The target is the bacterial flagellar biosynthesis protein FlgB; the sequence shown may be only one domain of it.

Target sequence: MDFGLVNPAVRIALDGLMMRQEAIANNVANLSTPNYTATNIEFEGALSAALDMPGSGSATTQSFVSVIASEAPRTQDGNNVSLEEQTLLGTETNLRLELALRAAEGRFTAMKNVLGGS

Starting binder, a 68-residue minibinder: SNSKLIELLEEVAKEVKKAKTWSEALEVKDKLMDKFVEENGITDPEDIQSVEKLTMLVVIIFGPLKPN

Structure prediction before any mutation:
């Protein structure tokens, strides 16, 4: 069984979470921009695709992530950014990124305890 | 082969999305990982660590961030 895919999978996870951080920051920066549609980053399929490809070291996360338009309700200005929603998503994404960095370093025990798993 | 590993990761993602808490997600990941390791006769500690790293990434990406 070939486990040479571990490093590409880690890179895709980290890059995808960082891209999600950036998308959230862009959404918040455009909270008052008329007709702005918030975007989300999804990369669930990217992990599967990267693991299935021969020679997977050449693929980038940008090739395997999806930018998804938010369907949240729009204000009078046509903008659909929710600051409350984006703030919650940002907090969640920061935590997932911290956990992914610890996993990349092999710190599995500490990672199990981060969310109060005493 | 990669196909068996991909099937594991997809199953972990599916089950972890159903979990309500972080501890539940870790428990189901451990069960699926242990079954995979046993069924495929994986005994090398580095290979076991690789399976754990991959399955843990799936929990991190898809799991609930709710404490117990």
């Amino acid at each position: 069984m070939d486990f040479g895919l571990v490093n590409p999978a880690v890179r895709i996870a980290l890059d995808g979470l960082m891209m999600r951080q950036e998308a959230i920051a862009n959404n918040v920066a455009n909270l008052s921009t008329p007709n702005y549609t918030a975007t989300n980053i999804e990369f669930e399929g990217a992990l599967s695709a990267a693991l299935d490809m021969p020679g997977s070291g050449s693929a980038t996360t940008q090739s395997f992530v999806s930018v998804i338009a938010s369907e949240a309700p729009r204000t009078q200005d046509g903008n659909n950014v929710s600051l409350e929603e984006q703030t919650l998503l940002g907090t969640e994404t920061n935590l997932r990124l911290e956990l992914a960095l610890r996993a990349a370093e092999g710190r599995f025990t500490a990672m199990k305890n981060v969310l109060g798993g005493s | 082969s990669n196909s068996k590993l991909i099937e594991l990761l997809e199953e972990v993602a599916k089950e972890v999305k159903k979990a309500k808490t972080w501890s539940e997600a870790l428990e189901v990941k451990d069960k699926l990982m242990d079954k995979f390791v046993e069924e495929n006769g994986i005994t090398d500690p580095e290979d076991i660590q690789s399976v754990e790293k991959l399955t843990m990434l799936v929990v991190i990406i898809f799991g609930p961030l709710k404490p117990n």

The structures and binding effects described here, however plausible, are all computed, and none has been measured.

## K53I

This variant replaced K53, in the binder's third helix, with isoleucine, and predicted binding improved. K53 had packed against target residues V6 and F108, and its side chain had hydrogen-bonded to the backbone of target A104. I53 kept only the V6 contact. The gain despite fewer contacts suggests that a nonpolar side chain suits this largely nonpolar patch better than a charged one. I53 joined the baseline.

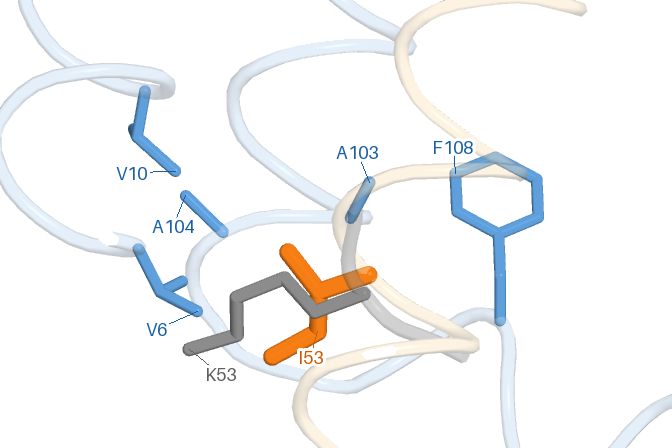
K53I beside target residues V6, V10, A103, A104 and F108, with the old side chain gray, the new one orange and the target blue. Throughout, dashed lines are the polar contacts of just the one model drawn; the text follows the consensus of the predictions, so the two can differ.

## S1H, E10K and L57M

Three substitutions were made together: S1H at the start of the chain, E10K in helix 1 and L57M in helix 3. Predicted affinity fell, and the baseline stayed as it was. Residue 1 had no steady target contact before or after. E10 had only grazed target S48; K10 grazed S48 and D52. L57 had packed against target A9, V10 and A100, and M57 lost A9. Binder I53 also lost its contact with V6. The reduced nonpolar contact may have contributed, but the three effects cannot be separated.

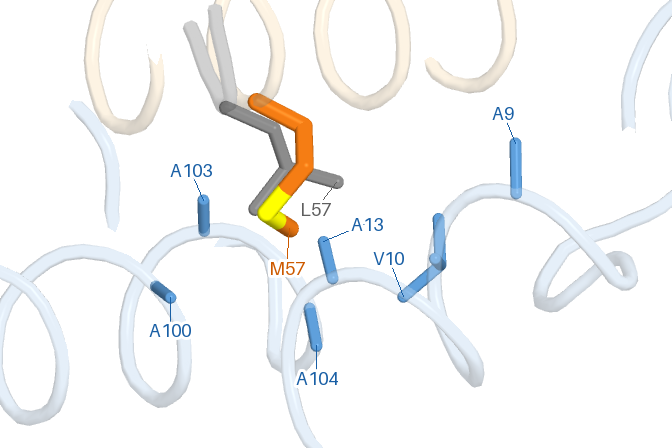
L57M beside target residues A9, V10, A13, A100, A103 and A104.

## E27D

The substitution E27D, in helix 2, left predicted binding unchanged, so the baseline was kept. Neither acid touched the target steadily. Nearby, binder K29 no longer sat close to the like-charged target K112, yet this brought no predicted benefit. Swapping one acid for a shorter one keeps the charge, which probably explains why so little happened.

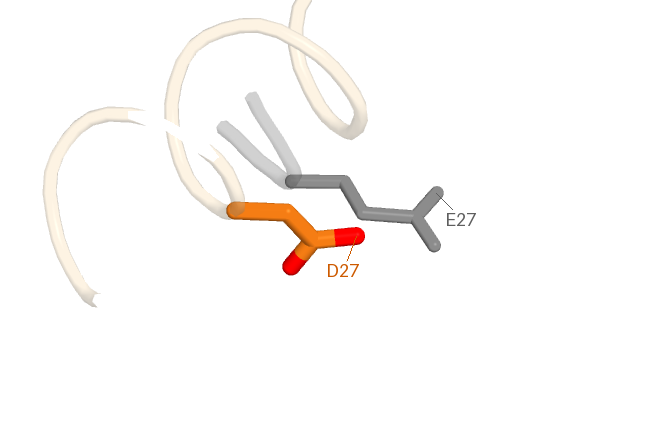
E27D, with no target residue close enough to be drawn.

## M33L

M33L, also in helix 2, was predicted to be harmless: the score barely moved, and the baseline kept M33. Neither side chain made a steady target contact. Both are nonpolar and similar in size, so a neutral result is unsurprising.

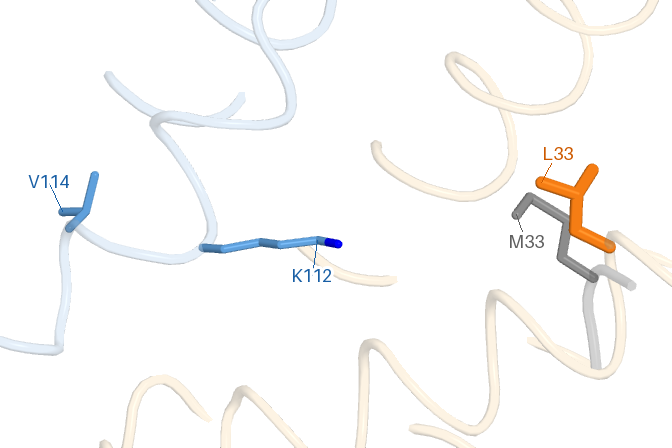
M33L, with target residues K112 and V114 nearby.

## S50V, E52W and G63E

This variant combined S50V and E52W in helix 3 with G63E in the loop that follows. Predicted binding was greatly reduced, and none of the three was carried forward. In the baseline, S50 packed against target F3, E52 formed a salt bridge with target K112, and the backbone of G63 hydrogen-bonded to target R96. The variant's modelled complex was too uncertain for its new contacts to be read. Losing the negative charge opposite K112 is one possible cause, but nothing here separates it from the other two changes.

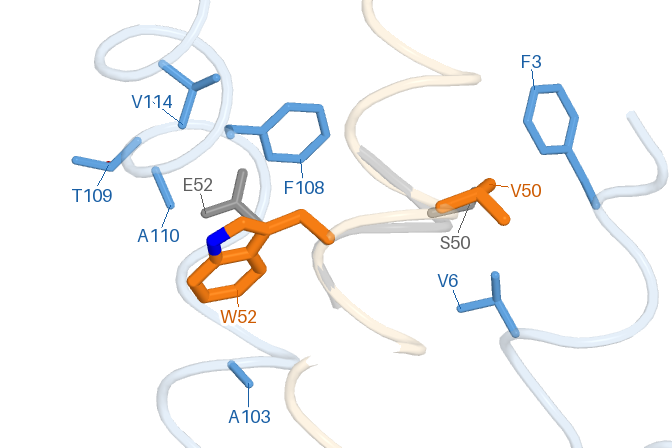
S50V and E52W beside target residues F3, V6, A103, F108, T109, A110 and V114.

## I6W

I6W put a large aromatic side chain in helix 1, and predicted affinity was unchanged. I6 had packed against target L51. W6 reached L5, S48, L51 and D52 on the target, while binder L9 lost its own contact with L51. That loss may have offset some of the gain; either way, more contacts did not mean stronger predicted binding. The baseline kept I6.

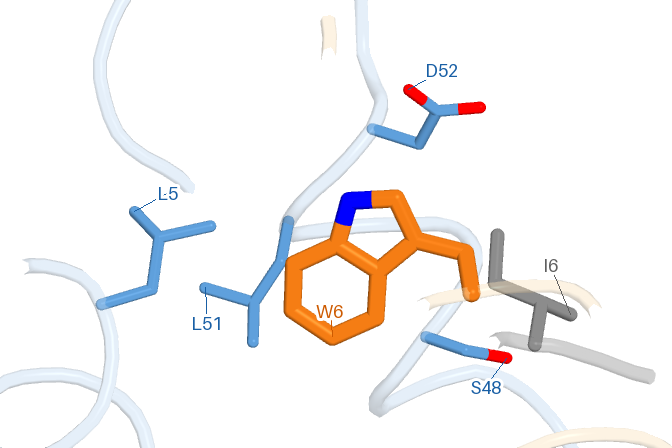
I6W beside target residues L5, S48, L51 and D52.

## P45A

P45A, in helix 3, was another neutral change by the score, and P45 stayed in the baseline. Neither proline nor alanine touched the target steadily, which fits the lack of effect.

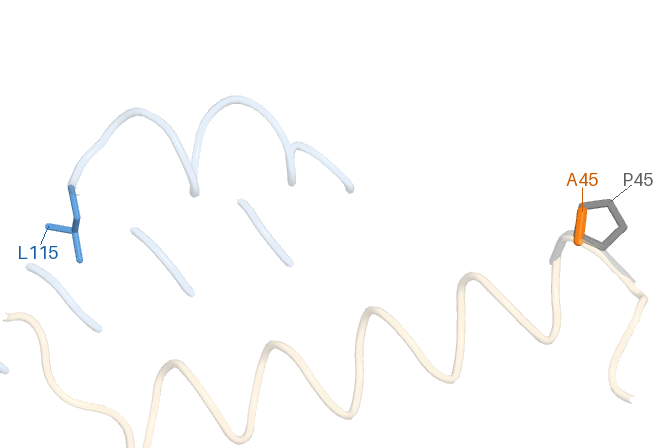
P45A, with target residue L115 nearby.

## D47E

With D47E, in helix 3, predicted binding again held level. Both D47 and E47 packed against target F3, and the negative charge was preserved, so the site probably changed little. Binder K29 moved out of range of target K112, again without visible benefit. The baseline retained D47.

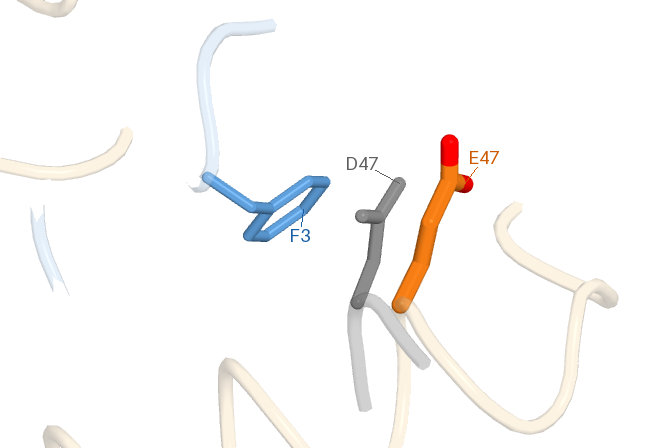
D47E beside target residue F3.

## L5K, L54T and F62L

L5K in helix 1 was combined with L54T and F62L in helix 3. The variant was inferior to the baseline by the score and was set aside. L5 had packed against target F3, but K5 had no steady contact. L54 had touched V6, whereas T54 touched L51. Residue 62 stayed against target E44 throughout. The binder also shifted in the model: I61 gained target L17, while I6, F36 and D47 lost L51, M1 and F3 respectively. Adding charge and polarity at two nonpolar contacts is a likely problem, though no single substitution can be blamed.

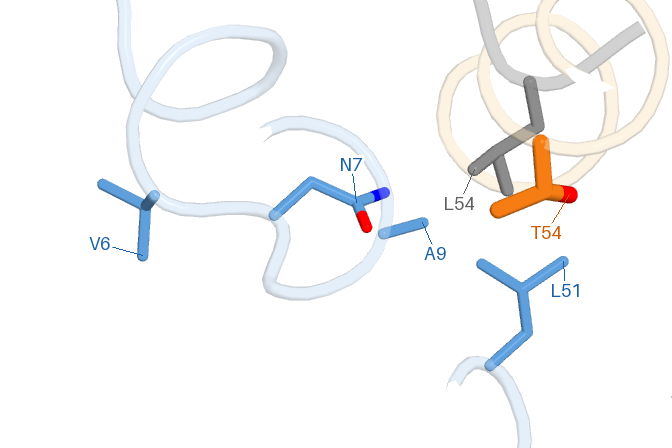
L54T beside target residues V6, N7, A9 and L51.

## K29I

K29I, in helix 2, was predicted to be very harmful, and K29 remained. On paper the change looked attractive, since K29 sat close to target K112, where two positive charges should repel each other. The new model was too uncertain to show what I29 did, and the earlier contacts do not explain so large a drop.

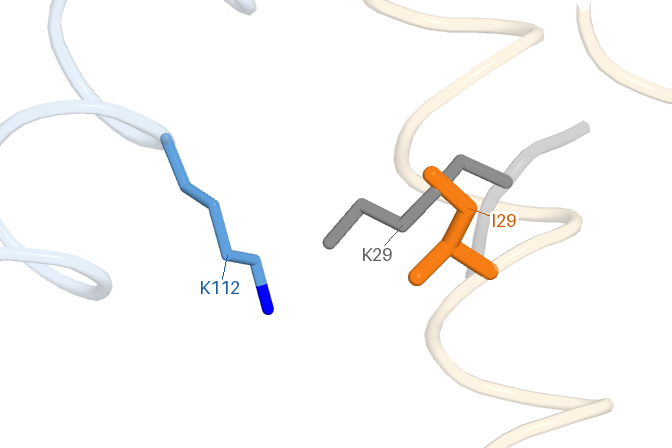
K29I beside target residue K112.

## S50D

S50D, in helix 3, was superior by the score and entered the baseline alongside I53. S50 had packed against target F3; D50 packed against F3 and V6. Elsewhere, binder N2 and L54 gained target L5 and E10 gained S48, while L9 lost L51. The wider contact may help, but an acid is not an obvious partner for these nonpolar side chains, so the explanation is incomplete.

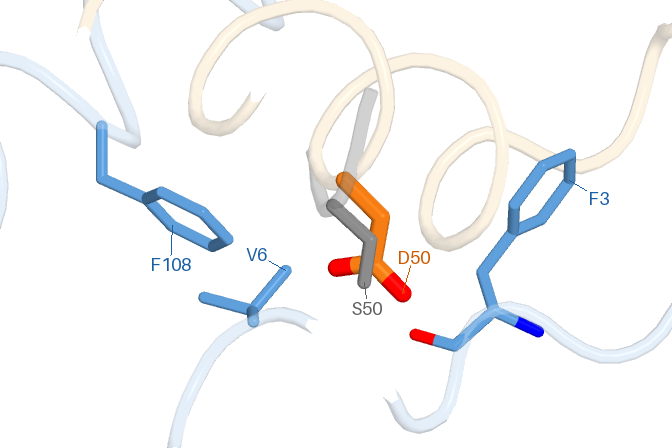
S50D beside target residues F3, V6 and F108.

## S23D

The helix 2 substitution S23D brought another rise in predicted affinity, and D23 was carried forward. Neither the serine nor the aspartate had a steady target contact, so the interface offers no explanation for the gain.

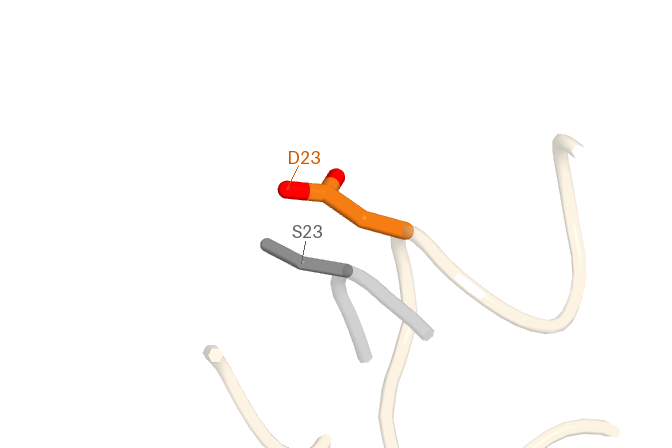
S23D, with no target residue close enough to be drawn.

## L54I, L57M and F62Y

All three of these substitutions, L54I, L57M and F62Y, lay in helix 3. Predicted binding dropped sharply, and the baseline was unaltered. I54 kept target V6 and added L47. M57 lost A9 but gained A103. F62 had packed against F43, G45, A46 and F64; Y62 instead hydrogen-bonded through its side chain to the backbone of F43 and G45. Binder E10 lost its hydrogen bond to S48, and I61 lost F64. Trading nonpolar packing for polar contacts at position 62 may have cost affinity, but the substitutions were not tested apart.

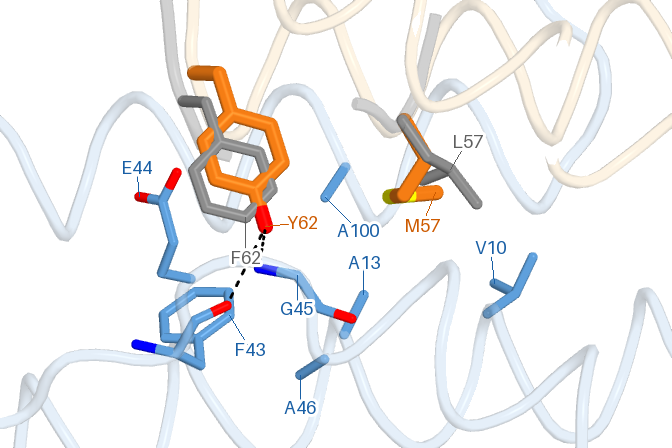
L57M and F62Y beside target residues V10, A13, F43, E44, G45, A46 and A100.

## E10Q, A13V and D50S

E10Q and A13V, in helix 1, were joined by D50S, which undid the earlier change in helix 3. The prediction was far worse than the baseline, which kept E10, A13 and D50. Q10 lost the hydrogen bond to target S48, V13 lost A46, and S50 kept F3 but not V6. Binder D30 did gain a salt bridge with target K112, and L26 packed against the same lysine. These gains evidently did not compensate. Removing two negative charges may matter, but their shares cannot be divided.

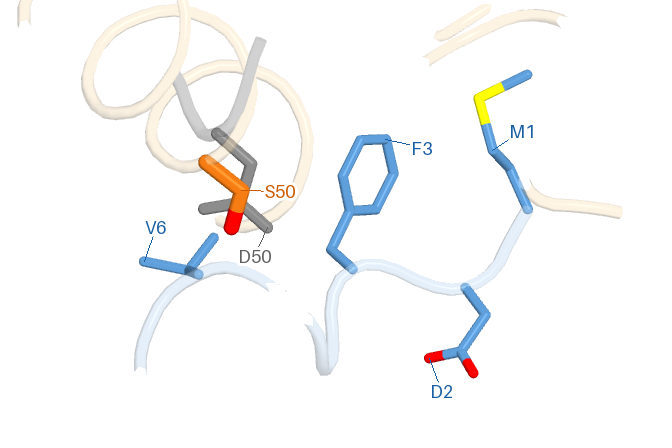
D50S beside target residues M1, D2, F3 and V6.

## E10D, Q49H and I61L

This variant joined E10D in helix 1 to Q49H and I61L in helix 3. Predicted binding improved, and all three entered the baseline. D10 kept the hydrogen bond to target S48. Q49 had no steady contact, whereas H49 packed against F108. I61 had touched A13, F43 and F64; L61 held these and added L17. Binder L5, I6 and W22 also gained target L5, D52 and L115, while F62 lost A46. Broader packing is a reasonable explanation, with credit shared among the three.

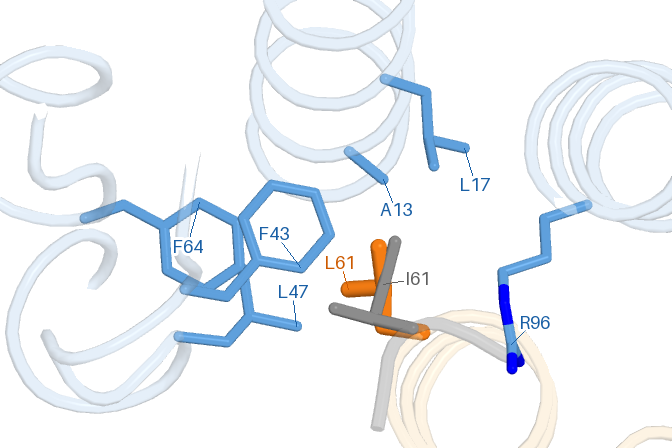
I61L beside target residues A13, L17, F43, L47, F64 and R96.

## I42P

I42P, in the loop before helix 3, was predicted to be harmful, so I42 stayed. Both side chains packed against target M1. However, D47 lost its side chain's hydrogen bond to the backbone of M1, and binder L5 lost target L5. Proline restricts the backbone, which may have disturbed these neighbors.

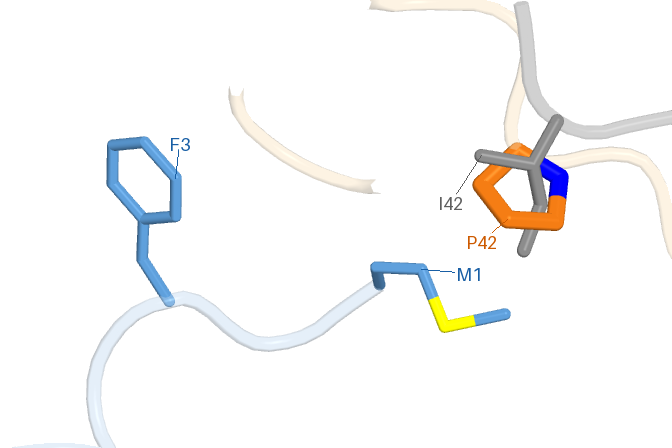
I42P beside target residues M1 and F3.

## I6F, L61K and P67K

Here I6F in helix 1 came with L61K in helix 3 and P67K near the chain's end. Predicted affinity fell steeply, and the baseline was retained. I6 had touched target S48 and D52, L61 had packed against A13, L17, F43 and F64, and P67 had only brushed L115. The new contacts could not be read with confidence. Placing a charged lysine among nonpolar residues is the most suspect change, but it was not isolated.

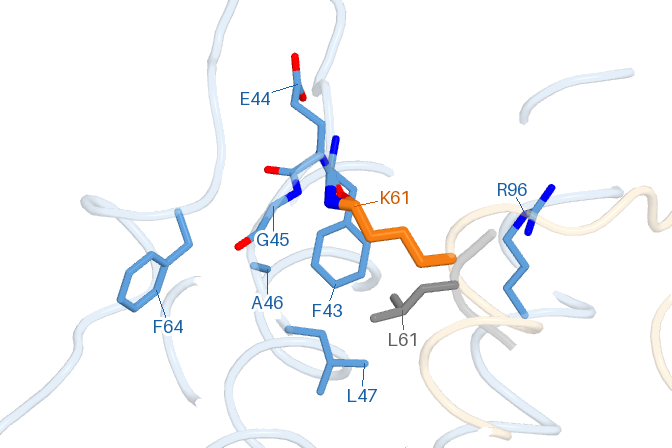
L61K beside target residues F43, E44, G45, A46, L47, F64 and R96.

## L65F

L65F, in the loop after helix 3, lowered predicted binding, and L65 was kept. L65 had packed against target E92, L95, R96 and L115; F65 exchanged L115 for L99. Binder I6 lost D52, and M56 and I60 both lost M111. The bulkier aromatic ring probably fits less well here.

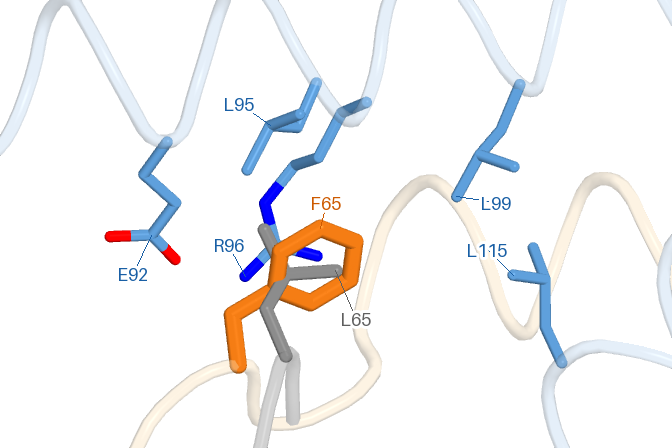
L65F beside target residues E92, L95, R96, L99 and L115.

## The final design

The best design is the baseline that came out of the E10D, Q49H and I61L variant. It carries E10D, S23D, Q49H, S50D, K53I and I61L, and its predicted binding is far superior to that of the starting binder.

Final binder: SNSKLIELLDEVAKEVKKAKTWDEALEVKDKLMDKFVEENGITDPEDIHDVEILTMLVVILFGPLKPN

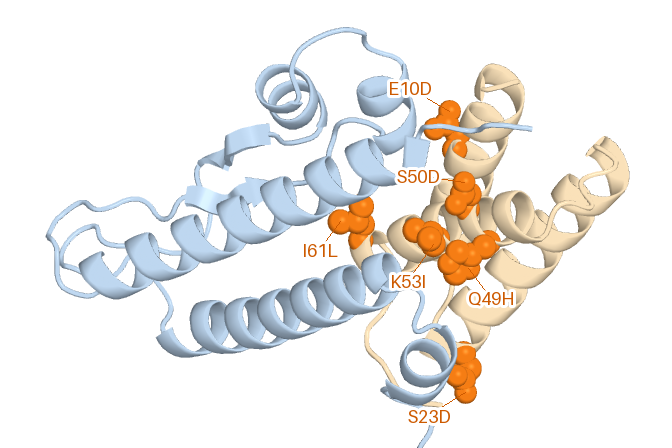
The final complex, with the target pale blue, the binder pale orange and the side chains that differ from the start as orange spheres.

## What this target wants

The predictions favor a binder whose third helix presents a mostly nonpolar face. Isoleucine at 53 is the clearest case, tested alone. Leucine suits 57 and 61, although the evidence against methionine at 57 and lysine at 61 comes only from combined variants. Leucine at 65 is favored over phenylalanine, and phenylalanine at 62 is the safer choice, again with doubt because its replacements came in groups.

Acids have their places too. Aspartate is favored at 50, and either acid appears to serve at 47. An acid at 10 can hydrogen-bond to target S48, while D30 can pair with target K112. The backbones of I60 and G63 both hydrogen-bond to target R96, so that turn is best left alone.

The predictions advise against proline at 42 and isoleucine at 29, the latter for reasons the contacts do not reveal. Position 6 tolerates tryptophan without rewarding it, and the conservative changes tested at 27, 33 and 45 appear neutral. D23 is a useful caution: a residue can improve a prediction without touching the target, and added contacts do not guarantee a gain.